Designing a minibinder against a TACK group Roadblock/LAMTOR2 protein

The target is a Roadblock/LAMTOR2 domain-containing protein from the TACK group of archaea. Its site consists of an exposed strand edge, a largely hydrophobic helix face beside it, the connecting loop, and part of another helix.

Target sequence: MSKVTVTRKKLEELLEDLEKRSDITASALVTRDGLVMASALPKDVDEDAISAMAGMMLGLGNRVGTVLKRGSVEQVIINGRDGFAILTDCGQAVLIALAPSEAKLGILLYEMKETANMVKNMFR

Starting design, a 67-residue minibinder: MASVSLRITLVKKTPDGKIVLKFQLIDDDDDGDGPARPPIYVTVDEDDDFEEIMEKVEQALERYKAQ

In silico complex, binder last:
Amino acid sequence: MSKVTVTRKKLEELLEDLEKRSDITASALVTRDGLVMASALPKDVDEDAISAMAGMMLGLGNRVGTVLKRGSVEQVIINGRDGFAILTDCGQAVLIALAPSEAKLGILLYEMKETANMVKNMFR
Amino acid sequence: MASVSLRITLVKKTPDGKIVLKFQLIDDDDDGDGPARPPIYVTVDEDDDFEEIMEKVEQALERYKAQ
Repeated sequence: MSKVTVTRKKLEELLEDLEKRSDITASALVTRDGLVMASALPKDVDEDAISAMAGMMLGLGNRVGTVLKRGSVEQVIINGRDGFAILTDCGQAVLIALAPSEAKLGILLYEMKETANMVKNMFR
Repeated sequence: MASVSLRITLVKKTPDGKIVLKFQLIDDDDDGDGPARPPIYVTVDEDDDFEEIMEKVEQALERYKAQ
């Protein structure tokens, strides 16, 4: 069985599909080390800064989960005045999404988890 | 299987430039019947960089563990 090759175009298709299925207006996939794998973020967003922070923010979530005795954390949600920023653990990658304030958070989290599972499977 | 999410909310910005952040853990299948999870509140300065914020969060977690 041939191994599926992961490419930037394949990852961009995943991001496009996620945006079609949800209220997400911008998204990106980055490595845990802060390298951009695929991006659909606005030009005025500092991709390098967000990429560098993404893995550290998930690490923070796991630390909070451990302290509160709730185990590992798979998603970090930043509830901002102008909308949501959401980070989802994809194993070797982090999925970043921006959504407006009116988005239904539960549906959004579900769709990001489904996409994260697809990403995890691509890197098995 | 249920996953756990961390929600970070800016609760308050004081006139002297302090920001209070609320850290909450949320299960994705929580229907509100489960035990309440206590949030953690962390105060940072609005001009802190990311590493300074992380340091203050770590200190708050250590104080919480000591209780």

The binder's first strand pairs with the target's strand from Glu74 to Asn79, while its second strand and its helix cover the target's Met56 to Leu68. All structures and changes in binding described here come from computer prediction, not from laboratory measurement. Replacements are always in the binder, and each variant is built on and compared with the reference, the best design up to that point.

Asp30 to Val in a loop, with Glu58 to Asp in the helix, gives a better predicted binder. Position 30 has no lasting contact in either form, and the shorter acid at 58 keeps the salt bridge to the target's Arg63. The binder's Leu10 gains a backbone hydrogen bond to the target's Asn79, so a small shift in strand pairing may contribute. This variant becomes the reference.

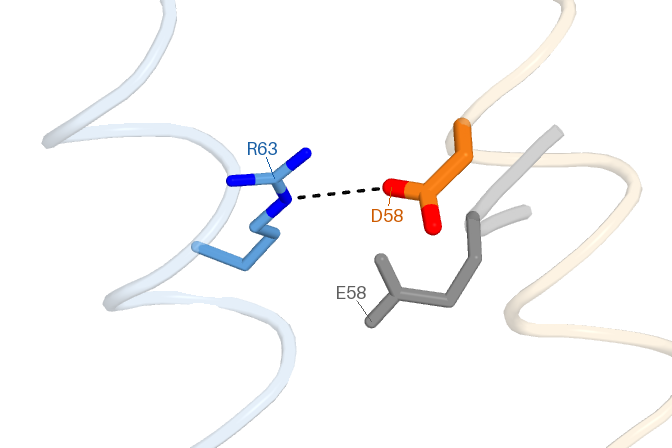
Glu58 to Asp beside the target's Arg63, with the old side chain gray, the new one orange and target residues blue. These views use one predicted model apiece and draw its polar contacts as dashes; the description keeps to bonds found in a majority of the models.

Val4 to Ile and Phe23 to Leu in the strands, with Met54 to Phe and Asp58 to Glu in the helix, rank lower. Ile4 and Phe54 lose packing against the target's Val73 and Arg63 respectively, though Glu58 keeps its salt bridge. Phe23 covers the target's Leu60 and Val64, whereas the smaller leucine only grazes Val64, plausibly leaving this hydrophobic patch underfilled.

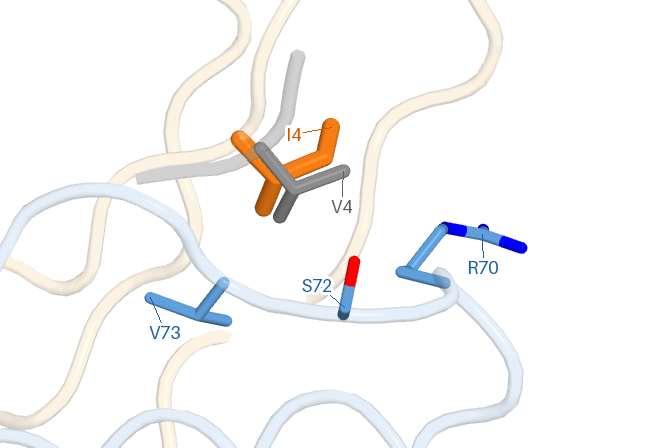
Val4 to Ile near the target's Arg70, Ser72 and Val73.

Val4 to Ile with the loop replacement Arg37 to Asp ranks about the same, and the reference stays. Asp37 turns a like-charge encounter with the target's Arg70 into a salt bridge. However, packing on the target's Val73 and the backbone bond from the binder's Leu10 both disappear, which may offset the improved charge match.

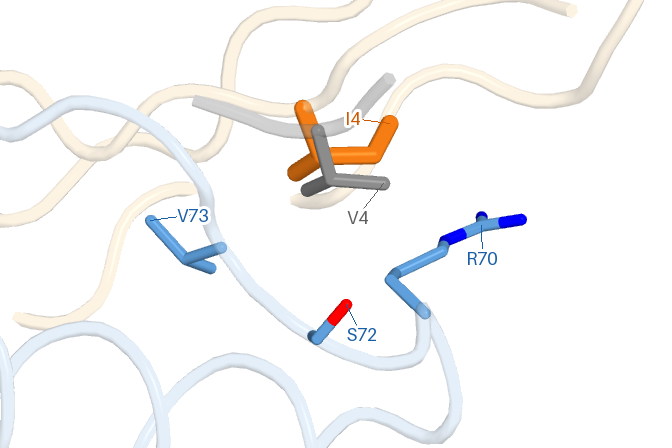
Val4 to Ile with the target's Arg70, Ser72 and Val73.

Phe23 to Ile, Asp58 to Tyr, Leu61 to Val and Lys65 to Met make a poorer predicted binder. The complex cannot be modelled reliably, so new contacts are unknown. In the reference, Leu61 rests on the target's Val64, Val67 and Leu68, and Lys65 on Val67. Shrinking positions 23 and 61 while removing the acid that faces Arg63 probably weakens the hold on the target's helix.

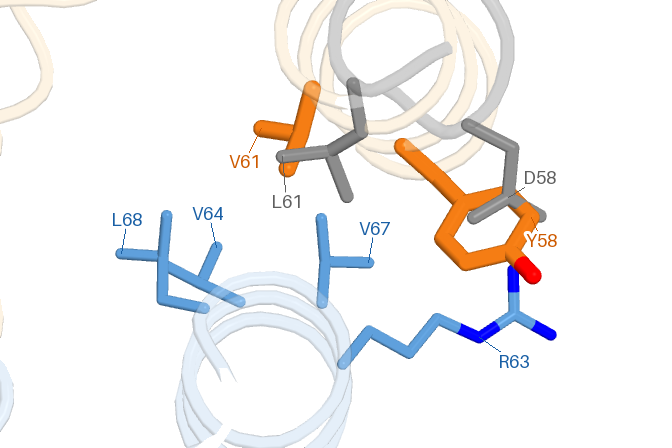
Leu61 to Val and Asp58 to Tyr facing the target's Arg63, Val64, Val67 and Leu68.

With Ile8 to Val in the first strand and Met54 to Phe, the design ranks lower. Val8 retains the backbone bonds to the target's Ile77 and Asn79, and Phe54 still lies against Leu60 and Arg63. The binder's Leu10 loses its backbone bond, but that also happens in the variant with Asp37, so the contacts do not clearly explain the drop.

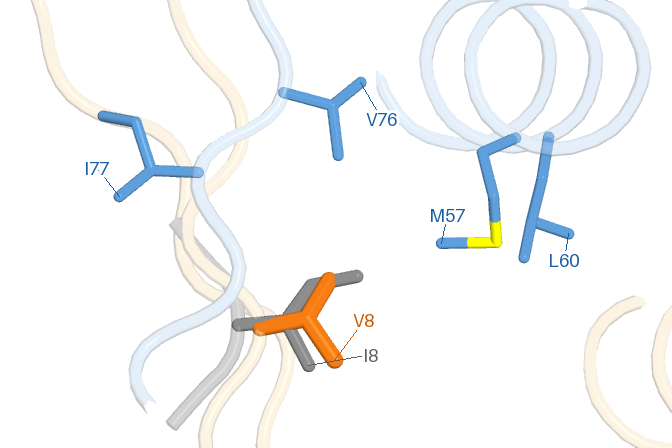
Ile8 to Val among the target's Met57, Leu60, Val76 and Ile77.

Ser3 to Thr and Ser5 to Asn near the N-terminus, together with Leu61 to Glu, yield a poorer predicted binder. No dependable pose emerges. In the reference, the serines hydrogen-bond to the target's Lys113 and Gln75 respectively. Glu61 is the likelier problem, since it would place a charge against hydrophobic side chains.

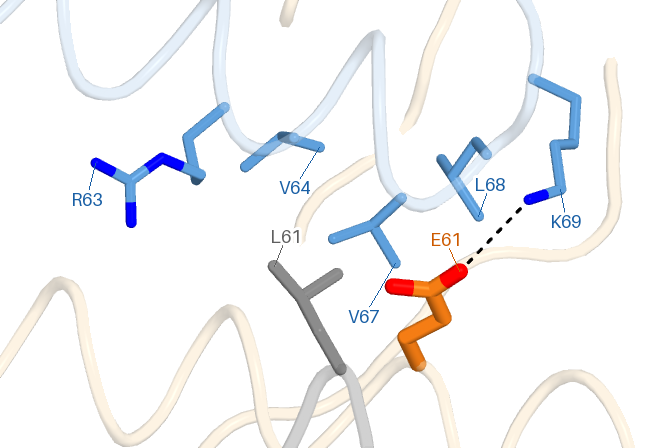
Leu61 to Glu opposite the target's Val64, Val67 and Leu68.

Thr9 to Asp in the first strand and Arg37 to Ser rank higher, and both are carried forward. Asp9 hydrogen-bonds to the target's Asn79, which threonine only rests against. Ser37 removes the positive charge near the target's Arg70 and touches Leu68, while the binder's Ala36 gains a backbone hydrogen bond to Arg70. Either improvement in polar matching could explain the gain.

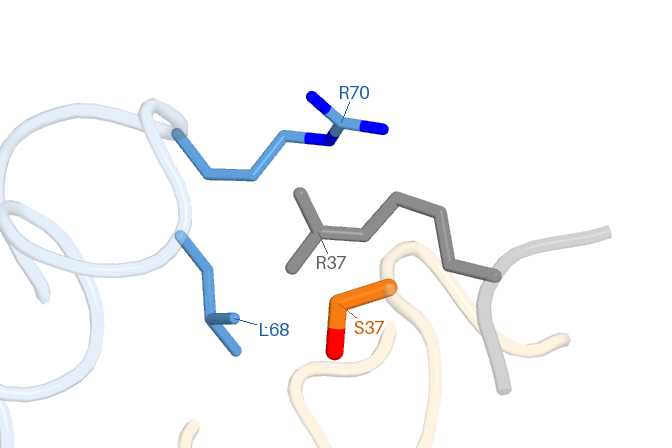
Arg37 to Ser beside the target's Leu68 and Arg70.

Leu6 to Tyr in the first strand, with Asp33 to Tyr in the loop, produces a much poorer predicted binder. Its placement on the target is uncertain. Asp33 hardly reaches the target's Leu105, but Leu6 fits against Gly61, Val64 and Val76 while its backbone pairs with Gln75 and Ile77. Glycine's lack of a side chain leaves a hollow that seems to suit leucine and may be too tight for tyrosine.

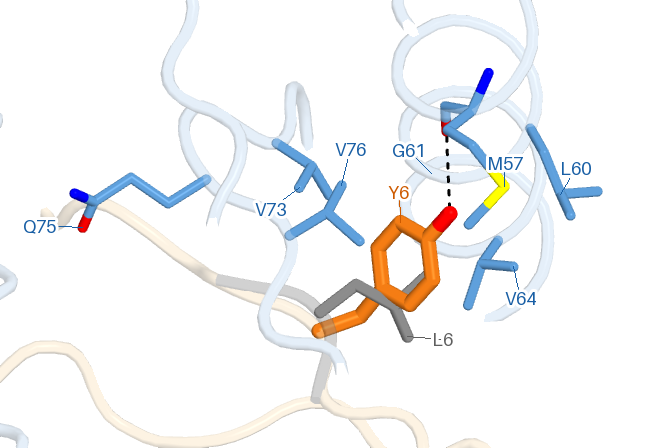
Leu6 to Tyr among the target's Leu60, Gly61, Val64 and Val76.

Combining Leu6 to Tyr with Ile8 to Thr and, in the second strand, Ile26 to Lys ranks far lower. Again there is no trustworthy pose. Thr8 would make the contact with the target's Ile78 more polar, and Lys26 replaces a residue that only brushes Ile77 and Leu105. The recurrence of Tyr6 casts suspicion on it without isolating it.

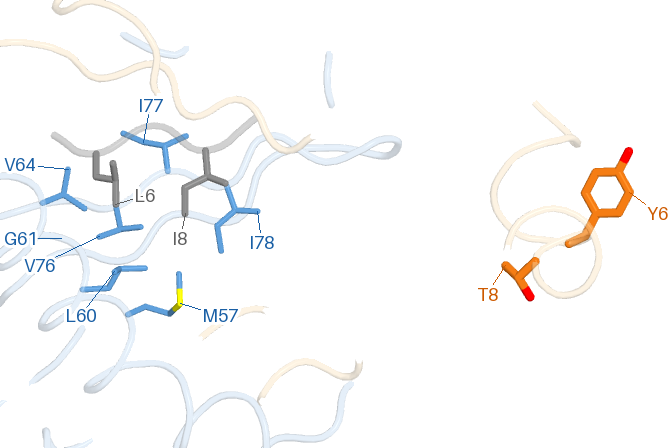
Leu6 to Tyr and Ile8 to Thr, overlaid on the reference's pose, near the target's Gly61, Val64, Val76 and Ile78.

Leu6 to Asp plus Leu61 to Gln is a far poorer predicted binder, with no reliable model of the complex. Both leucines touch the target's Val64 in the reference. Burying polar groups there would cost them their water without supplying obvious partners, suggesting that position 6 needs hydrophobicity as well as the appropriate size.

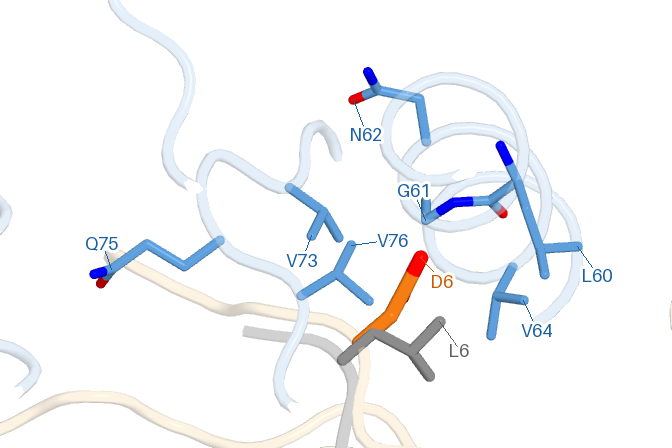
Leu6 to Asp, overlaid on the reference's pose, near the target's Gly61, Val64 and Val76.

Val4 to Thr, Asp9 to Asn, Leu61 to Ala and Tyr64 to Phe together rank far lower. Thr4 makes a backbone bond to the target's Glu74, but Asn9 loses the hydrogen bond to Asn79. In the helix, Ala61 touches the target's Val67 instead of Arg63 and Val64, and Phe64 keeps only Leu68. Thinner hydrophobic cover and the lost polar contact may both matter.

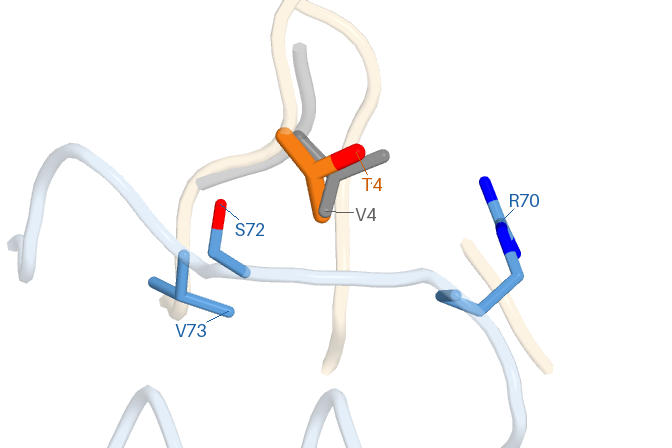
Val4 to Thr next to the target's Arg70, Ser72 and Val73.

Ser5 to Ala, Asp28 to Thr, Asp33 to Leu and Lys65 to Trp give a better predicted binder, the new reference. Ala5 stays against the target's Gln75. In the loop, Thr28 trades a salt bridge with the target's Lys113 for hydrogen bonds and packs against Leu109, while Leu33 settles onto Leu105 and Gly106. Near the helix end, Trp65 covers the target's Val67 and Leu68 and hydrogen-bonds to the Val67 backbone. Replacing charges with groups that can cover nonpolar surface is a plausible shared explanation.

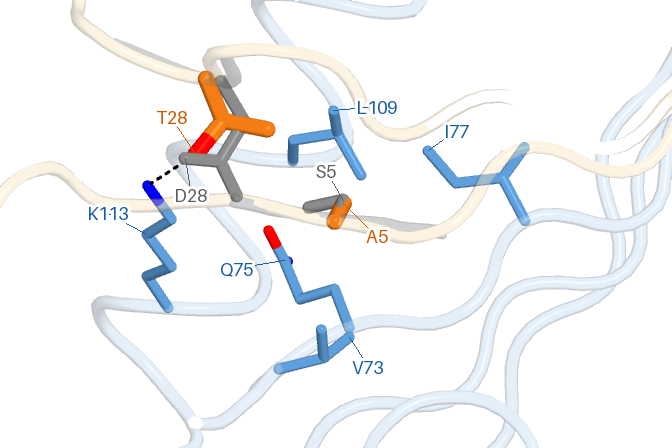
Ser5 to Ala and Asp28 to Thr with the target's Gln75, Leu109 and Lys113.

Leu10 to Val in the first strand and Ala36 to Gly in the loop rank lower. Val10 preserves the backbone bond to the target's Asn79, but Gly36 loses the one to Arg70, perhaps because glycine loosens the loop. A new salt bridge from the binder's Asp27 to Arg70 apparently does not compensate.

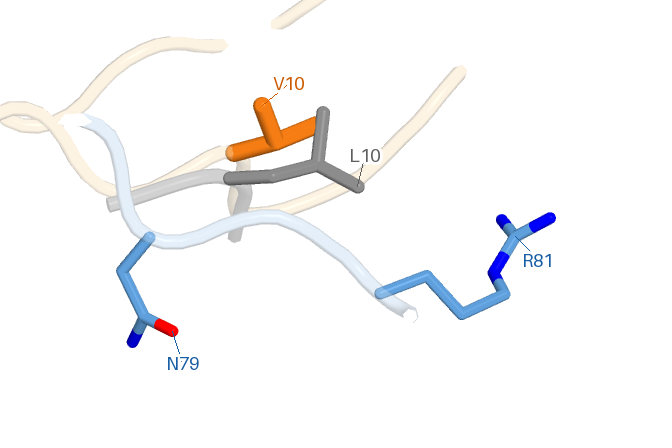
Leu10 to Val near the target's Asn79 and Arg81.

Val4 to Ile with Thr28 to Pro leaves the ranking essentially unchanged, and neither is adopted. Ile4 packs against the target's Val73 and makes a backbone bond to Glu74, both of which Val4 barely reaches. Pro28 still touches the target's Leu109 but loses the hydrogen bonds to Lys113, so gains and losses may cancel.

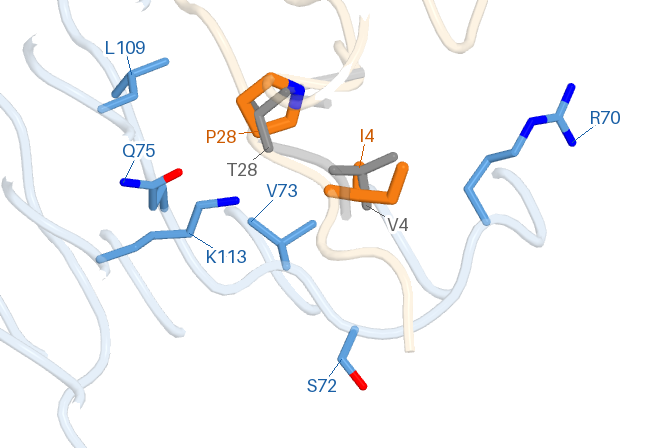
Val4 to Ile and Thr28 to Pro with the target's Val73, Leu109 and Lys113.

Ala5 to Asn, Ala36 to Glu and Trp65 to Glu result in a poorer predicted binder. Asn5 adds hydrogen bonds to the target's Gln75, and Glu36 adds a salt bridge to Arg70. Glu65, however, gives up tryptophan's cover of the target's Leu68 and its bond to the Val67 backbone. Exposed polar contacts compete with water and may be worth less than the lost packing.

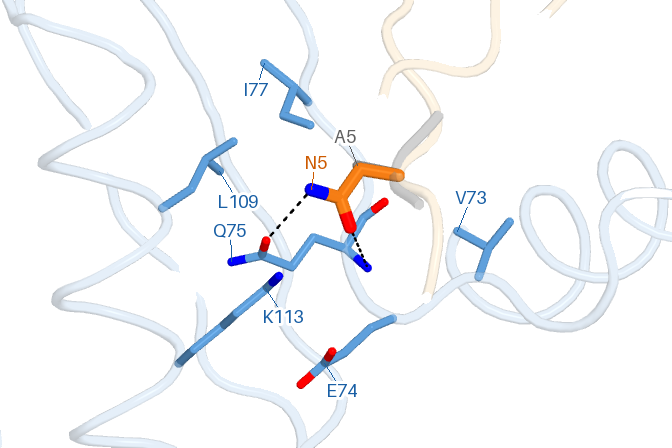
Ala5 to Asn near the target's Glu74, Gln75 and Ile77.

The variant with Ala5 to Leu, Leu33 to Met, Asp58 to Tyr and Leu61 to Glu ranks far lower. Leu5 extends to the target's Ile77 and Leu109, and Met33 remains on Leu105. But Tyr58 cannot form the salt bridge to the target's Arg63, and Glu61 only skims Val64 and Val67. The binder's Leu6 also leaves the target's Val64, suggesting a disturbed hydrophobic core.

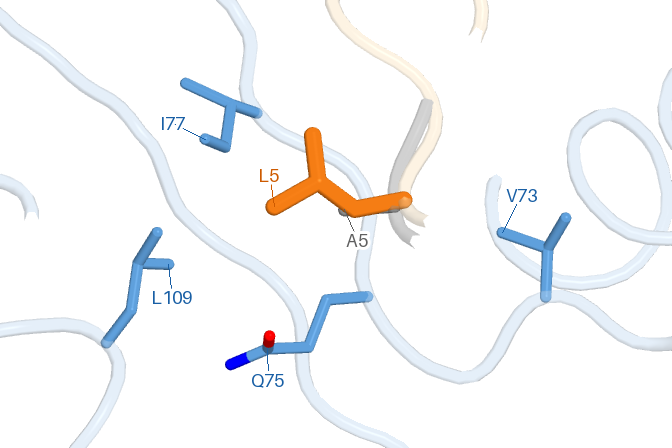
Ala5 to Leu among the target's Gln75, Ile77 and Leu109.

Met1 to Ser, Val4 to Ile and Leu10 to Val form a better predicted binder, which becomes the reference. Position 1 has no persistent contact before or after. Val10 keeps its backbone bond to the target's Asn79, and Ile4 gains one to Glu74. Both β-branched residues favor strands, but neither has accompanied a gain in earlier combinations, so the cause is unclear.

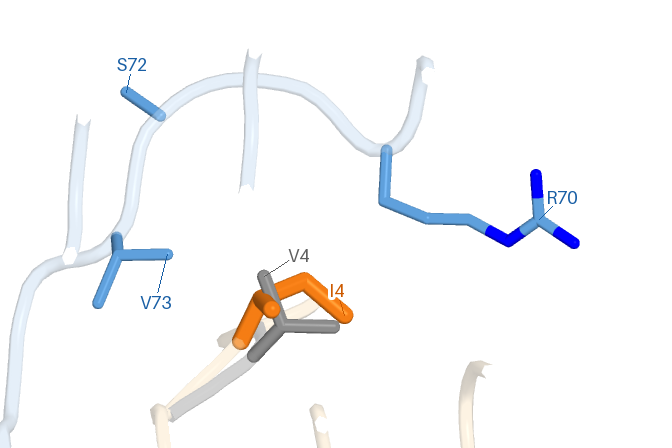
Val4 to Ile alongside the target's Arg70, Ser72 and Val73.

Phe23 to Tyr, Asp29 to Lys in the loop and Leu61 to Val rank far lower. Tyr23 still touches the target's Leu60, but Lys29 forfeits a salt bridge with Lys113. Val61 keeps the target's Val64 while losing Val67 and Leu68, as expected of a shorter side chain. Either loss could contribute.

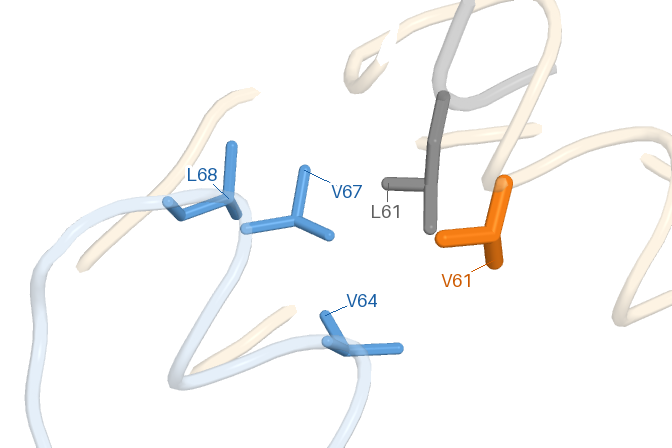
Leu61 to Val facing the target's Val64, Val67 and Leu68.

The best design overall is the reference completed by Ser1, Ile4 and Val10, which also carries Ala5, Asp9, Thr28, Val30, Leu33, Ser37, Asp58 and Trp65. It is a far better predicted binder than the start, and its interface is modelled with confidence.

Final sequence: SASIALRIDVVKKTPDGKIVLKFQLIDTDVDGLGPASPPIYVTVDEDDDFEEIMEKVDQALERYWAQ

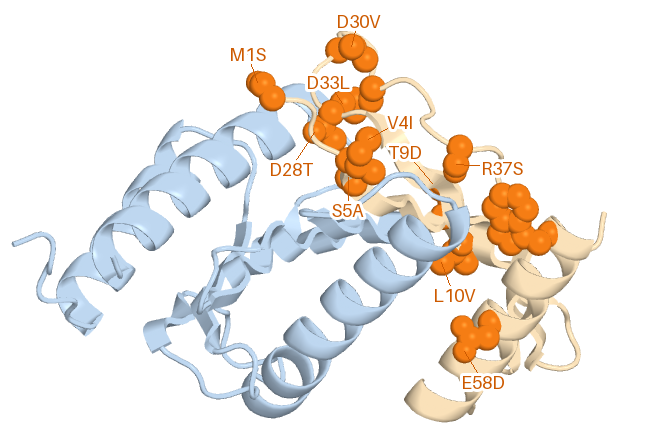
The final complex, with the target pale blue, the binder pale orange and side chains that differ from the start as orange spheres.

For this target, the predictions favor a binder strand whose positions 4 to 10 pair with the target's Glu74 to Asn79, with Leu6 in the hollow at Gly61 and Ile8 against Ile78. Over the target's helix they favor hydrophobic cover: the binder's Phe23, Phe50 and Met54 on Leu60, and its Leu25, Leu61 and Trp65 across Val64 to Leu68. The binder's Thr28 and Leu33 extend this cover to the target's Leu105 and Leu109. At the rim, the favored pairings are binder Asp9 with target Asn79, Asp29 with Lys113, Asp58 with Arg63, and the Ala36 backbone with Arg70.

The predictions argue against an aromatic or acidic residue at binder position 6, a smaller or polar one at 61, and replacing Phe23. They also discourage trading hydrophobic packing for extra surface hydrogen bonds or salt bridges. Because replacements always occur in combination, these preferences are inferred from patterns across variants.